The target was a dirigent protein from a BOP-clade grass, possibly a single domain of it: MHDVLTGATPTAVQVLNGPGGHFGDTIVIDDVLTATASRSSSAVGRAMGQYIWASAGNPELLVSMEVVLTSGPYAGSSVTVVGRDDIGAPVRELSVVGGTGQFRMATGYVLWKTVSLDHPNAVLELDVYVNP

The starting binder was an antibody Fv, numbered sequentially along each chain: VH: DVQLQESGPSLVKPSQTLSLTCSVTGDSITRRFWSWIRKFPGNRLEYMGYVDTDGDTRYNPSLKSRISITRDTSKNQYYLDLNSVTTEDTATYYCANNNGDYWGQGTLVTVSA VL: DIVLTQSPATLSVTPGNSVSLSCRASQSVGFYLHWYQQKSHESPRLLIKAAVTRVSGIPSRFSGSGSGTDFTLSINSVETEDFGMYFCQQIDARPRTFGGGTKLEIK

Backbone model:
Amino acid sequence: MHDVLTGATPTAVQVLNGPGGHFGDTIVIDDVLTATASRSSSAVGRAMGQYIWASAGNPELLVSMEVVLTSGPYAGSSVTVVGRDDIGAPVRELSVVGGTGQFRMATGYVLWKTVSLDHPNAVLELDVYVNP
Amino acid sequence: DVQLQESGPSLVKPSQTLSLTCSVTGDSITRRFWSWIRKFPGNRLEYMGYVDTDGDTRYNPSLKSRISITRDTSKNQYYLDLNSVTTEDTATYYCANNNGDYWGQGTLVTVSA
Amino acid sequence: DIVLTQSPATLSVTPGNSVSLSCRASQSVGFYLHWYQQKSHESPRLLIKAAVTRVSGIPSRFSGSGSGTDFTLSINSVETEDFGMYFCQQIDARPRTFGGGTKLEIK
Repeated sequence: MHDVLTGATPTAVQVLNGPGGHFGDTIVIDDVLTATASRSSSAVGRAMGQYIWASAGNPELLVSMEVVLTSGPYAGSSVTVVGRDDIGAPVRELSVVGGTGQFRMATGYVLWKTVSLDHPNAVLELDVYVNP
Repeated sequence: DVQLQESGPSLVKPSQTLSLTCSVTGDSITRRFWSWIRKFPGNRLEYMGYVDTDGDTRYNPSLKSRISITRDTSKNQYYLDLNSVTTEDTATYYCANNNGDYWGQGTLVTVSA
Repeated sequence: DIVLTQSPATLSVTPGNSVSLSCRASQSVGFYLHWYQQKSHESPRLLIKAAVTRVSGIPSRFSGSGSGTDFTLSINSVETEDFGMYFCQQIDARPRTFGGGTKLEIK
């Protein structure tokens, strides 16, 4: 997952400015998912949604996104992911709260890791576990 | 168990190129961003730049005309080249992952005539 | 470049007492601030990520607080192995910058 806020072709944009200290800042994303951390590796999906700086005193985001597969046997199917992202933690767990297509009524979880941060840009790793 | 080890000459003459190697074990160099940091006499630390998971680089603007960071994925190594050095480039040079979790032990490079 | 000002430059403490180290940024960096420890002849060791998050394996006597421009590293009941240099680093804006350091020494 490649979250790019700068340059000519950003994948994310801040749409709300919170009242200082980042709290309330809201970013809309349409990020590419690739098979590896390399941007040139095969695109496997998209993560589209938002994250909100939702803690006044801690570096915690609320993430709401649809993970849409664009290749493979499940292409066109998606999972709905919602959860708390404590950006300081090495691994963050988010919930799979539903899905579409072949993932209809799915449950599960996502393990979310920062490969690297060059703020405001990031490369993130998602391990998605789905119970159909 | 990621480990980093700097290697290279400890003495470089002014106007020459400082060249260092970082050898990485315990992970593929293609999975992370890798950086160089240096510590001057007097405990001042400077972030020099990084190479990303695609081999693209970003440098501290203060070094942009002189610095090159490259990698060799077959050897699992990445490199620092700093051109046209002066005595002001005397420092301990560290390789590290860009997140700061793993550091080499550091290598002192002295620039002296 | 964002300037990080650490104070005091040197802090003398008797083991068992608690201390606080200050880092002040020239502009807001949000929570994008790290704390490092560096002992003599060692590499920097990451203590605190994102202003407040203690890294796995770091003793609970270390804690970070603050956001924006003012940050504090607290060490409750300093132990003899804690003496050395402490640096803050901002990772909000390019280039990343470090503070000048605080030396923690035995009183």

The site centred on the target's strand residues Lys113 to Asp118. Heavy-chain loops met this strand and the target loop carrying Ala37 to Ser40, while light-chain loops covered the target's Trp53, Pro59, Ile87 and His119. All structures were generated by modelling, and their effects on binding were predicted rather than measured.

## Trial 1

The heavy-chain Phe33Gly + Asp54Tyr variant was a far weaker predicted binder than the starting design, and could not be placed reliably. Phe33 had rested against the target's Ser116 and Val123, while Asp54 had hydrogen-bonded to target Ser38 and formed a salt bridge with Arg39. Losing either the ring or the charge could have been costly.

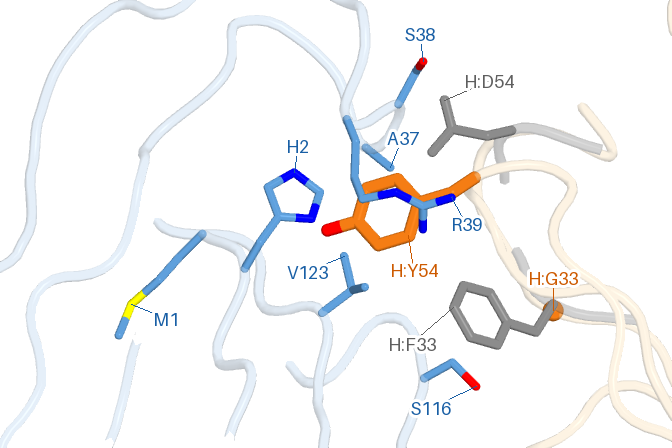
Heavy-chain Phe33Gly + Asp54Tyr laid onto the earlier pose near target Ser38, Arg39, Ser116 and Val123, with old side chains gray, new ones orange and target residues blue. Throughout, dashed lines are the polar contacts of just the one model drawn; the text counts only contacts that most of the models share.

## Trial 2

Heavy-chain Asp52Glu + Arg58Lys + Asn99Tyr was predicted to bind much more loosely, again without a dependable pose. Asp52 and Arg58 had paired with the target's Arg39 and Asp118, and Asn99 had hydrogen-bonded to the target backbone at Thr114 and Val115. The charges survived, but altered reach or the bulky tyrosine may have spoiled the fit.

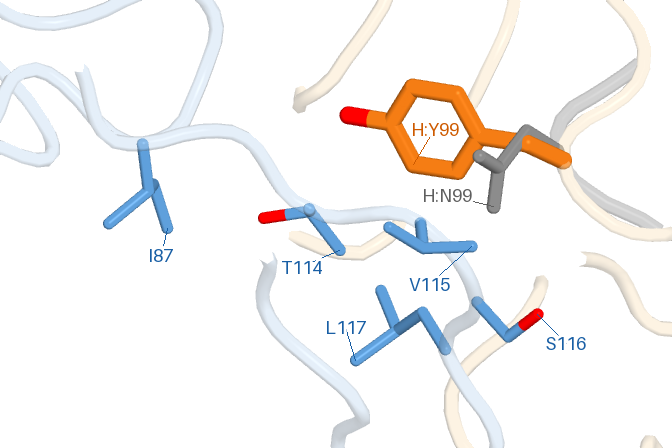
Heavy-chain Asn99Tyr beside target Thr114 to Leu117.

## Trial 3

For heavy-chain Phe33Trp + Asn98Ile with light-chain Tyr32Trp, the computed verdict was a gain. Trp33 extended the phenylalanine's contacts to target Leu117 and Asp118, and its backbone hydrogen-bonded to Ser116. Ile98 traded a hydrogen bond with target Ser116 for packing against Ser116 and Asp118, while heavy-chain Asn99 gained a bond to the target's Leu117 backbone.

Light-chain Trp32 kept the tyrosine's contacts with target Trp53, Ile87, Leu117 and His119, including the hydrogen bond to His119. Broader nonpolar coverage plausibly helped, and all three substitutions entered the working design.

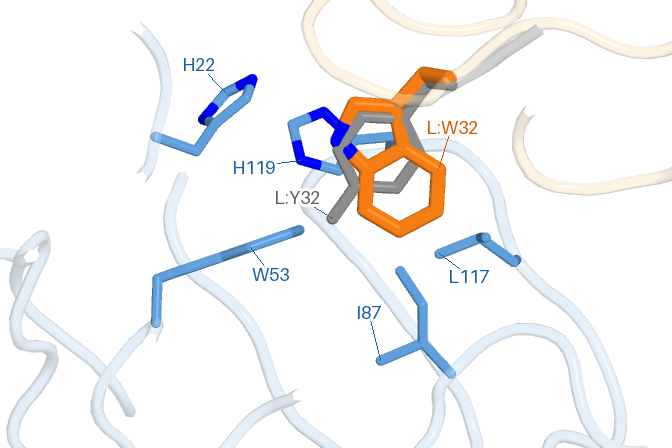
Light-chain Tyr32Trp among target Trp53, Ile87, Leu117 and His119.

## Trial 4

The heavy-chain Thr53Phe + Ile98Asn variant was a much weaker predicted binder than the working design. Phe53 reached target Val115, Ser116 and Val123 but gave up threonine's hydrogen bond to the Ala37 backbone. Asn98 replaced isoleucine's packing with a bond to the target's Leu117 backbone, and heavy-chain Trp33 and Asn99 each lost a hydrogen bond. The new contacts apparently did not compensate.

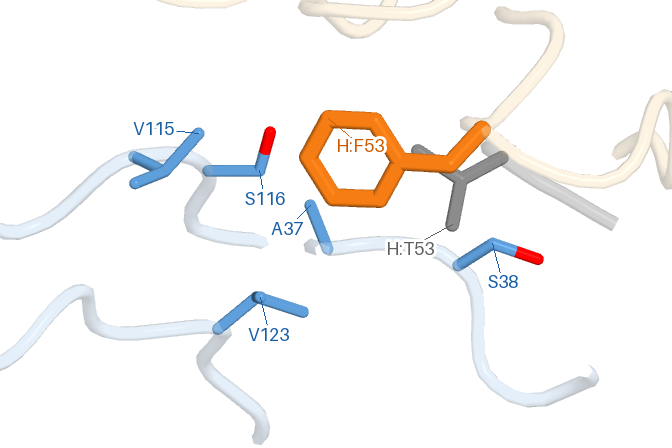
Heavy-chain Thr53Phe near target Ala37, Val115, Ser116 and Val123.

## Trial 5

Heavy-chain Arg32Asn with light-chain Gly30Thr was expected to bind more loosely. Before and after, the heavy-chain position only grazed target Val115 and Ser116, and the light-chain position target His22. These contacts did not explain the result, although heavy-chain Ile98 also lost its packing against target Asp118.

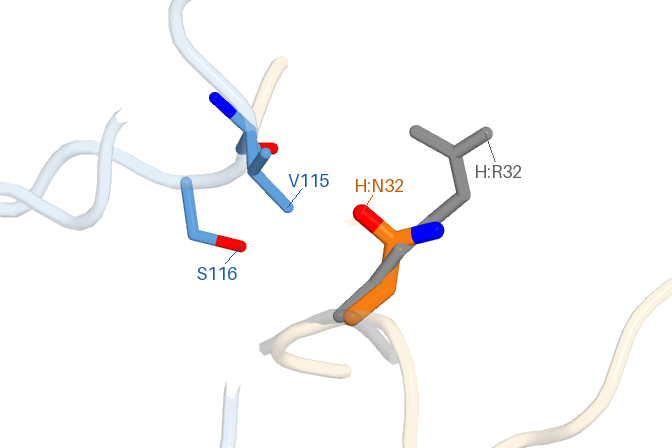
Heavy-chain Arg32Asn near target Val115 and Ser116.

## Trial 6

Heavy-chain Asp54Asn with light-chain Trp32Ile brought a large predicted loss and no trustworthy pose. Asparagine removed a charge facing the target's Arg39. Isoleucine could neither match tryptophan's broad surface nor hydrogen-bond through its side chain to target His119. Either change could have been responsible.

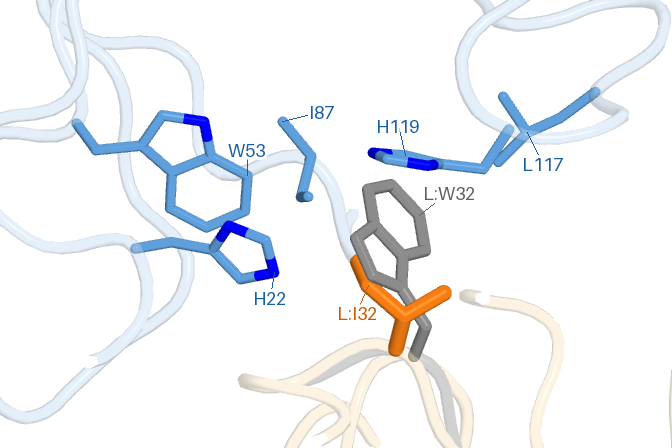
Light-chain Trp32Ile among target Trp53, Ile87, Leu117 and His119.

## Trial 7

The heavy-chain Arg31Tyr + Thr53Ser variant was a stronger predicted binder. Arg31 had merely brushed target Ala37 and Val115, whereas Tyr31 lay against Val115 and Glu125 and hydrogen-bonded to the latter. Ser53 still touched target Ala37 but lost the backbone hydrogen bond. Tyrosine's ring and hydroxyl suited this mixed nonpolar and acidic patch, making it the likelier contributor. Both substitutions were carried forward.

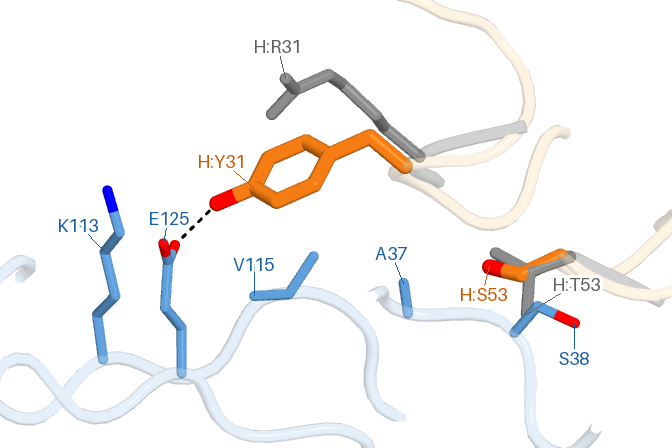
Heavy-chain Arg31Tyr + Thr53Ser near target Ala37, Val115 and Glu125.

## Trial 8

Heavy-chain Arg32Ile + Ser53Ala was modelled as looser than the working design. Ile32 remained marginal and Ala53 kept the contact with target Ala37. Elsewhere, heavy-chain Ile98 lost its packing against target Asp118, and Asn99 its bond to the target's Thr114 backbone. Both trials replacing Arg32 had disturbed Ile98, suggesting an indirect supporting role.

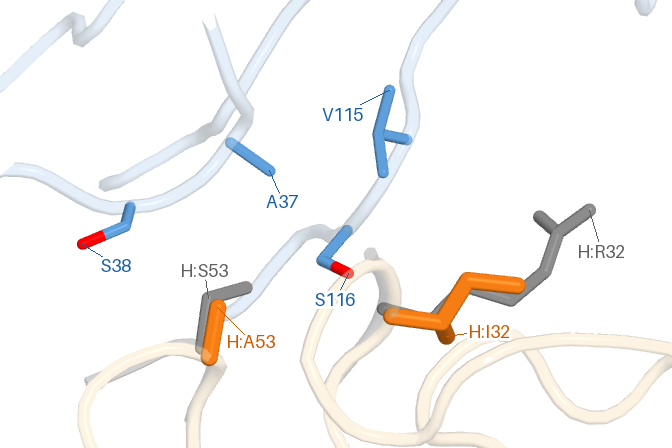
Heavy-chain Arg32Ile + Ser53Ala near target Ala37, Val115 and Ser116.

## Trial 9

For heavy-chain Tyr50Gly + Asn99Ser, the computed verdict was a loss. Glycine abandoned tyrosine's packing and hydrogen bond with target Asp118. The shorter serine only skimmed the strand where Asn99 had bonded to the backbone of target Thr114, Val115 and Leu117. A new salt bridge between light-chain Arg96 and target Asp118 seemingly fell short of replacing these.

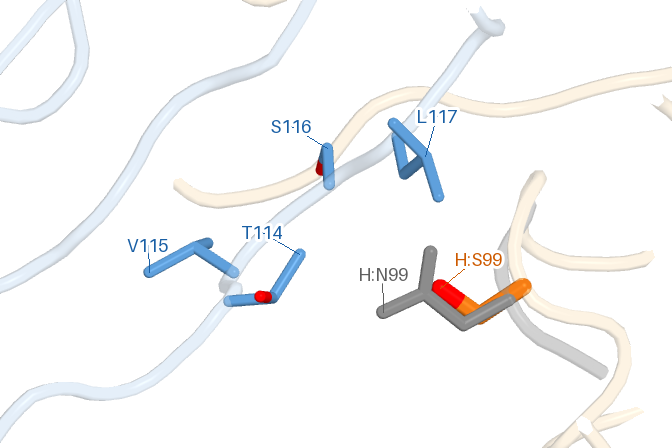
Heavy-chain Asn99Ser beside target Thr114 to Leu117.

## Trial 10

The variant with heavy-chain Trp33Arg and light-chain Val29Tyr was a far weaker predicted binder, with no reliable placement. Trp33 had covered target Ser116, Asp118 and Val123, and a flexible, charged arginine was probably a poor substitute. Val29 had made no lasting target contact, but tyrosine there might have distorted its loop.

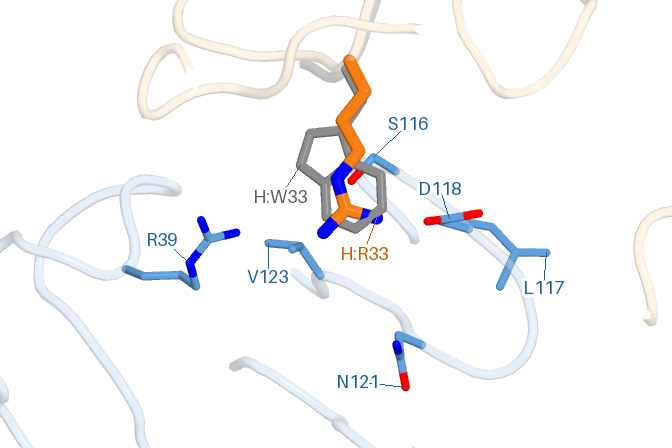
Heavy-chain Trp33Arg near target Ser116, Asp118 and Val123.

## Trial 11

Heavy-chain Ile98Val with light-chain Phe31Gln was predicted to bind less tightly. The smaller valine lost isoleucine's packing against target Ser116 and Asp118 and scarcely reached Leu117. Phe31 had spanned target His22, Trp53, Asn58 and Pro59, but glutamine retained only Trp53. Reduced coverage on both chains probably outweighed new hydrogen bonds elsewhere.

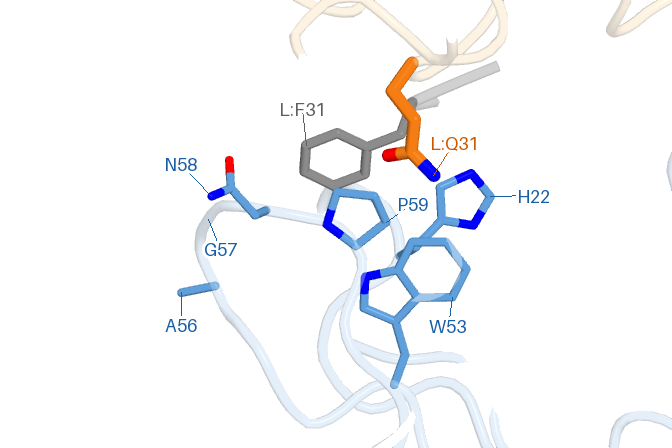
Light-chain Phe31Gln near target His22, Trp53, Asn58 and Pro59.

## Trial 12

Heavy-chain Asn99Pro with light-chain Phe31Leu gave a large computed loss. Proline, which cannot donate hydrogen bonds, forfeited Asn99's bonds to the target backbone. Leucine kept target His22 and Trp53 but missed Asn58 and Pro59. Heavy-chain Arg58 also lost its salt bridge to target Asp118, suggesting a wider disturbance.

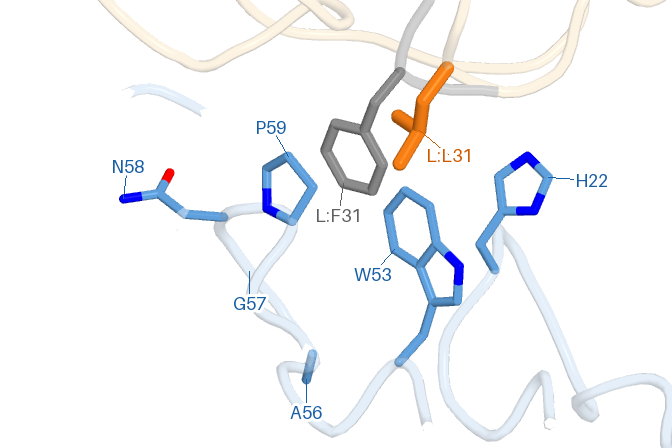
Light-chain Phe31Leu near target His22, Trp53, Asn58 and Pro59.

## Trial 13

The light-chain Ala50Val + Arg94Tyr variant was a stronger predicted binder. Ala50 had made only slight contact with target Pro59, whereas valine nestled against both Pro59 and Ile87. Tyr94 hardly met target Asp118, giving up arginine's salt bridge and backbone hydrogen bond. Better filling of the nonpolar patch may have outweighed that sacrifice, and both substitutions joined the working design.

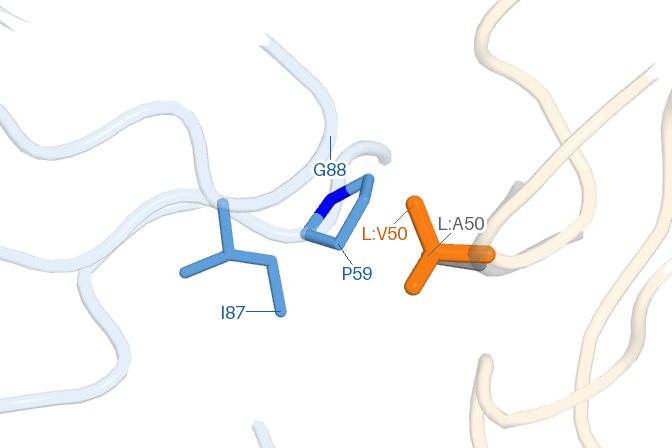
Light-chain Ala50Val near target Pro59, Ile87 and Gly88.

## Trial 14

Heavy-chain Asp52Tyr + Arg58Ser with light-chain Tyr94Phe was expected to bind far more loosely, and yielded no dependable pose. The heavy-chain substitutions removed salt-bridge partners for target Arg39 and Asp118. These seemed likelier causes than the change at Tyr94, whose contact had been slight.

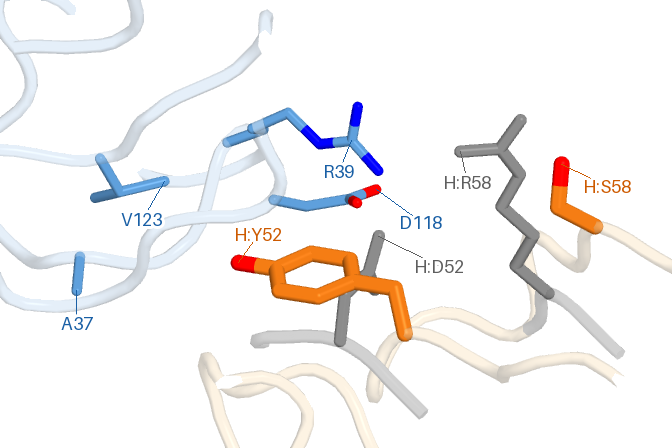
Heavy-chain Asp52Tyr + Arg58Ser near target Arg39 and Asp118.

## Trial 15

For heavy-chain Tyr31Arg + Ile98Asn with light-chain Val50Ala, the predicted verdict was a large loss. Arg31 lost tyrosine's hold on target Val115 and Glu125, and Ala50 only brushed target Pro59 and Ile87. As in trial 4, Asn98 exchanged packing for a bond to the target's Leu117 backbone while heavy-chain Asn99 lost its own, suggesting competition between the two.

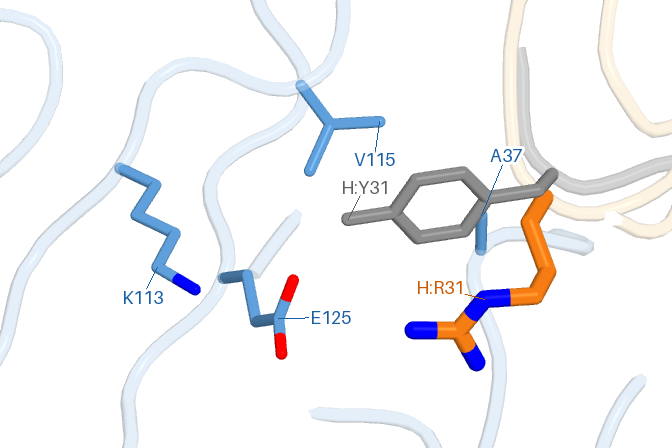
Heavy-chain Tyr31Arg near target Ala37, Val115 and Glu125.

## The final design

The best design came from trial 13. It carried heavy-chain Arg31Tyr + Phe33Trp + Thr53Ser + Asn98Ile and light-chain Tyr32Trp + Ala50Val + Arg94Tyr, and was predicted to bind far better than the start, with a confidently modelled interface.

Its sequence was: VH: DVQLQESGPSLVKPSQTLSLTCSVTGDSITYRWWSWIRKFPGNRLEYMGYVDSDGDTRYNPSLKSRISITRDTSKNQYYLDLNSVTTEDTATYYCANINGDYWGQGTLVTVSA VL: DIVLTQSPATLSVTPGNSVSLSCRASQSVGFWLHWYQQKSHESPRLLIKVAVTRVSGIPSRFSGSGSGTDFTLSINSVETEDFGMYFCQQIDAYPRTFGGGTKLEIK

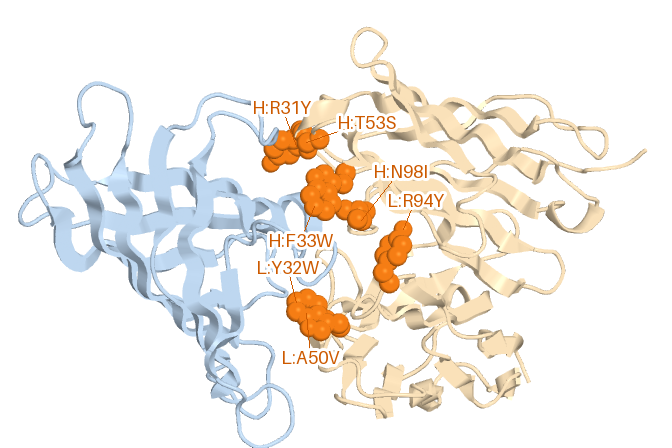
The final complex, with the target pale blue, the binder pale orange and side chains differing from the start as orange spheres.

## What the predictions favored

Because substitutions always came together, preferences at single positions remained inferences. Along the target's central strand and neighbouring Val123 and Glu125, the predictions favored heavy-chain Tyr31, Trp33 and Ile98 for packing, with Asn99 bonding to the backbone. Target Arg39 was best met by heavy-chain aspartates 52, 54 and 56, and target Asp118 by heavy-chain Tyr50 and Arg58. A small polar residue suited heavy-chain position 53, beside target Ala37.

On the light chain, the predictions favored aromatic Phe31 and Trp32 over the target's Trp53, Pro59 and His119, and nonpolar Val50 against target Pro59 and Ile87. The changes to avoid were shrinking these side chains, removing the aromatic ring at heavy-chain 33, disturbing the heavy-chain salt bridges, or replacing heavy-chain Arg32, Ile98 or Asn99.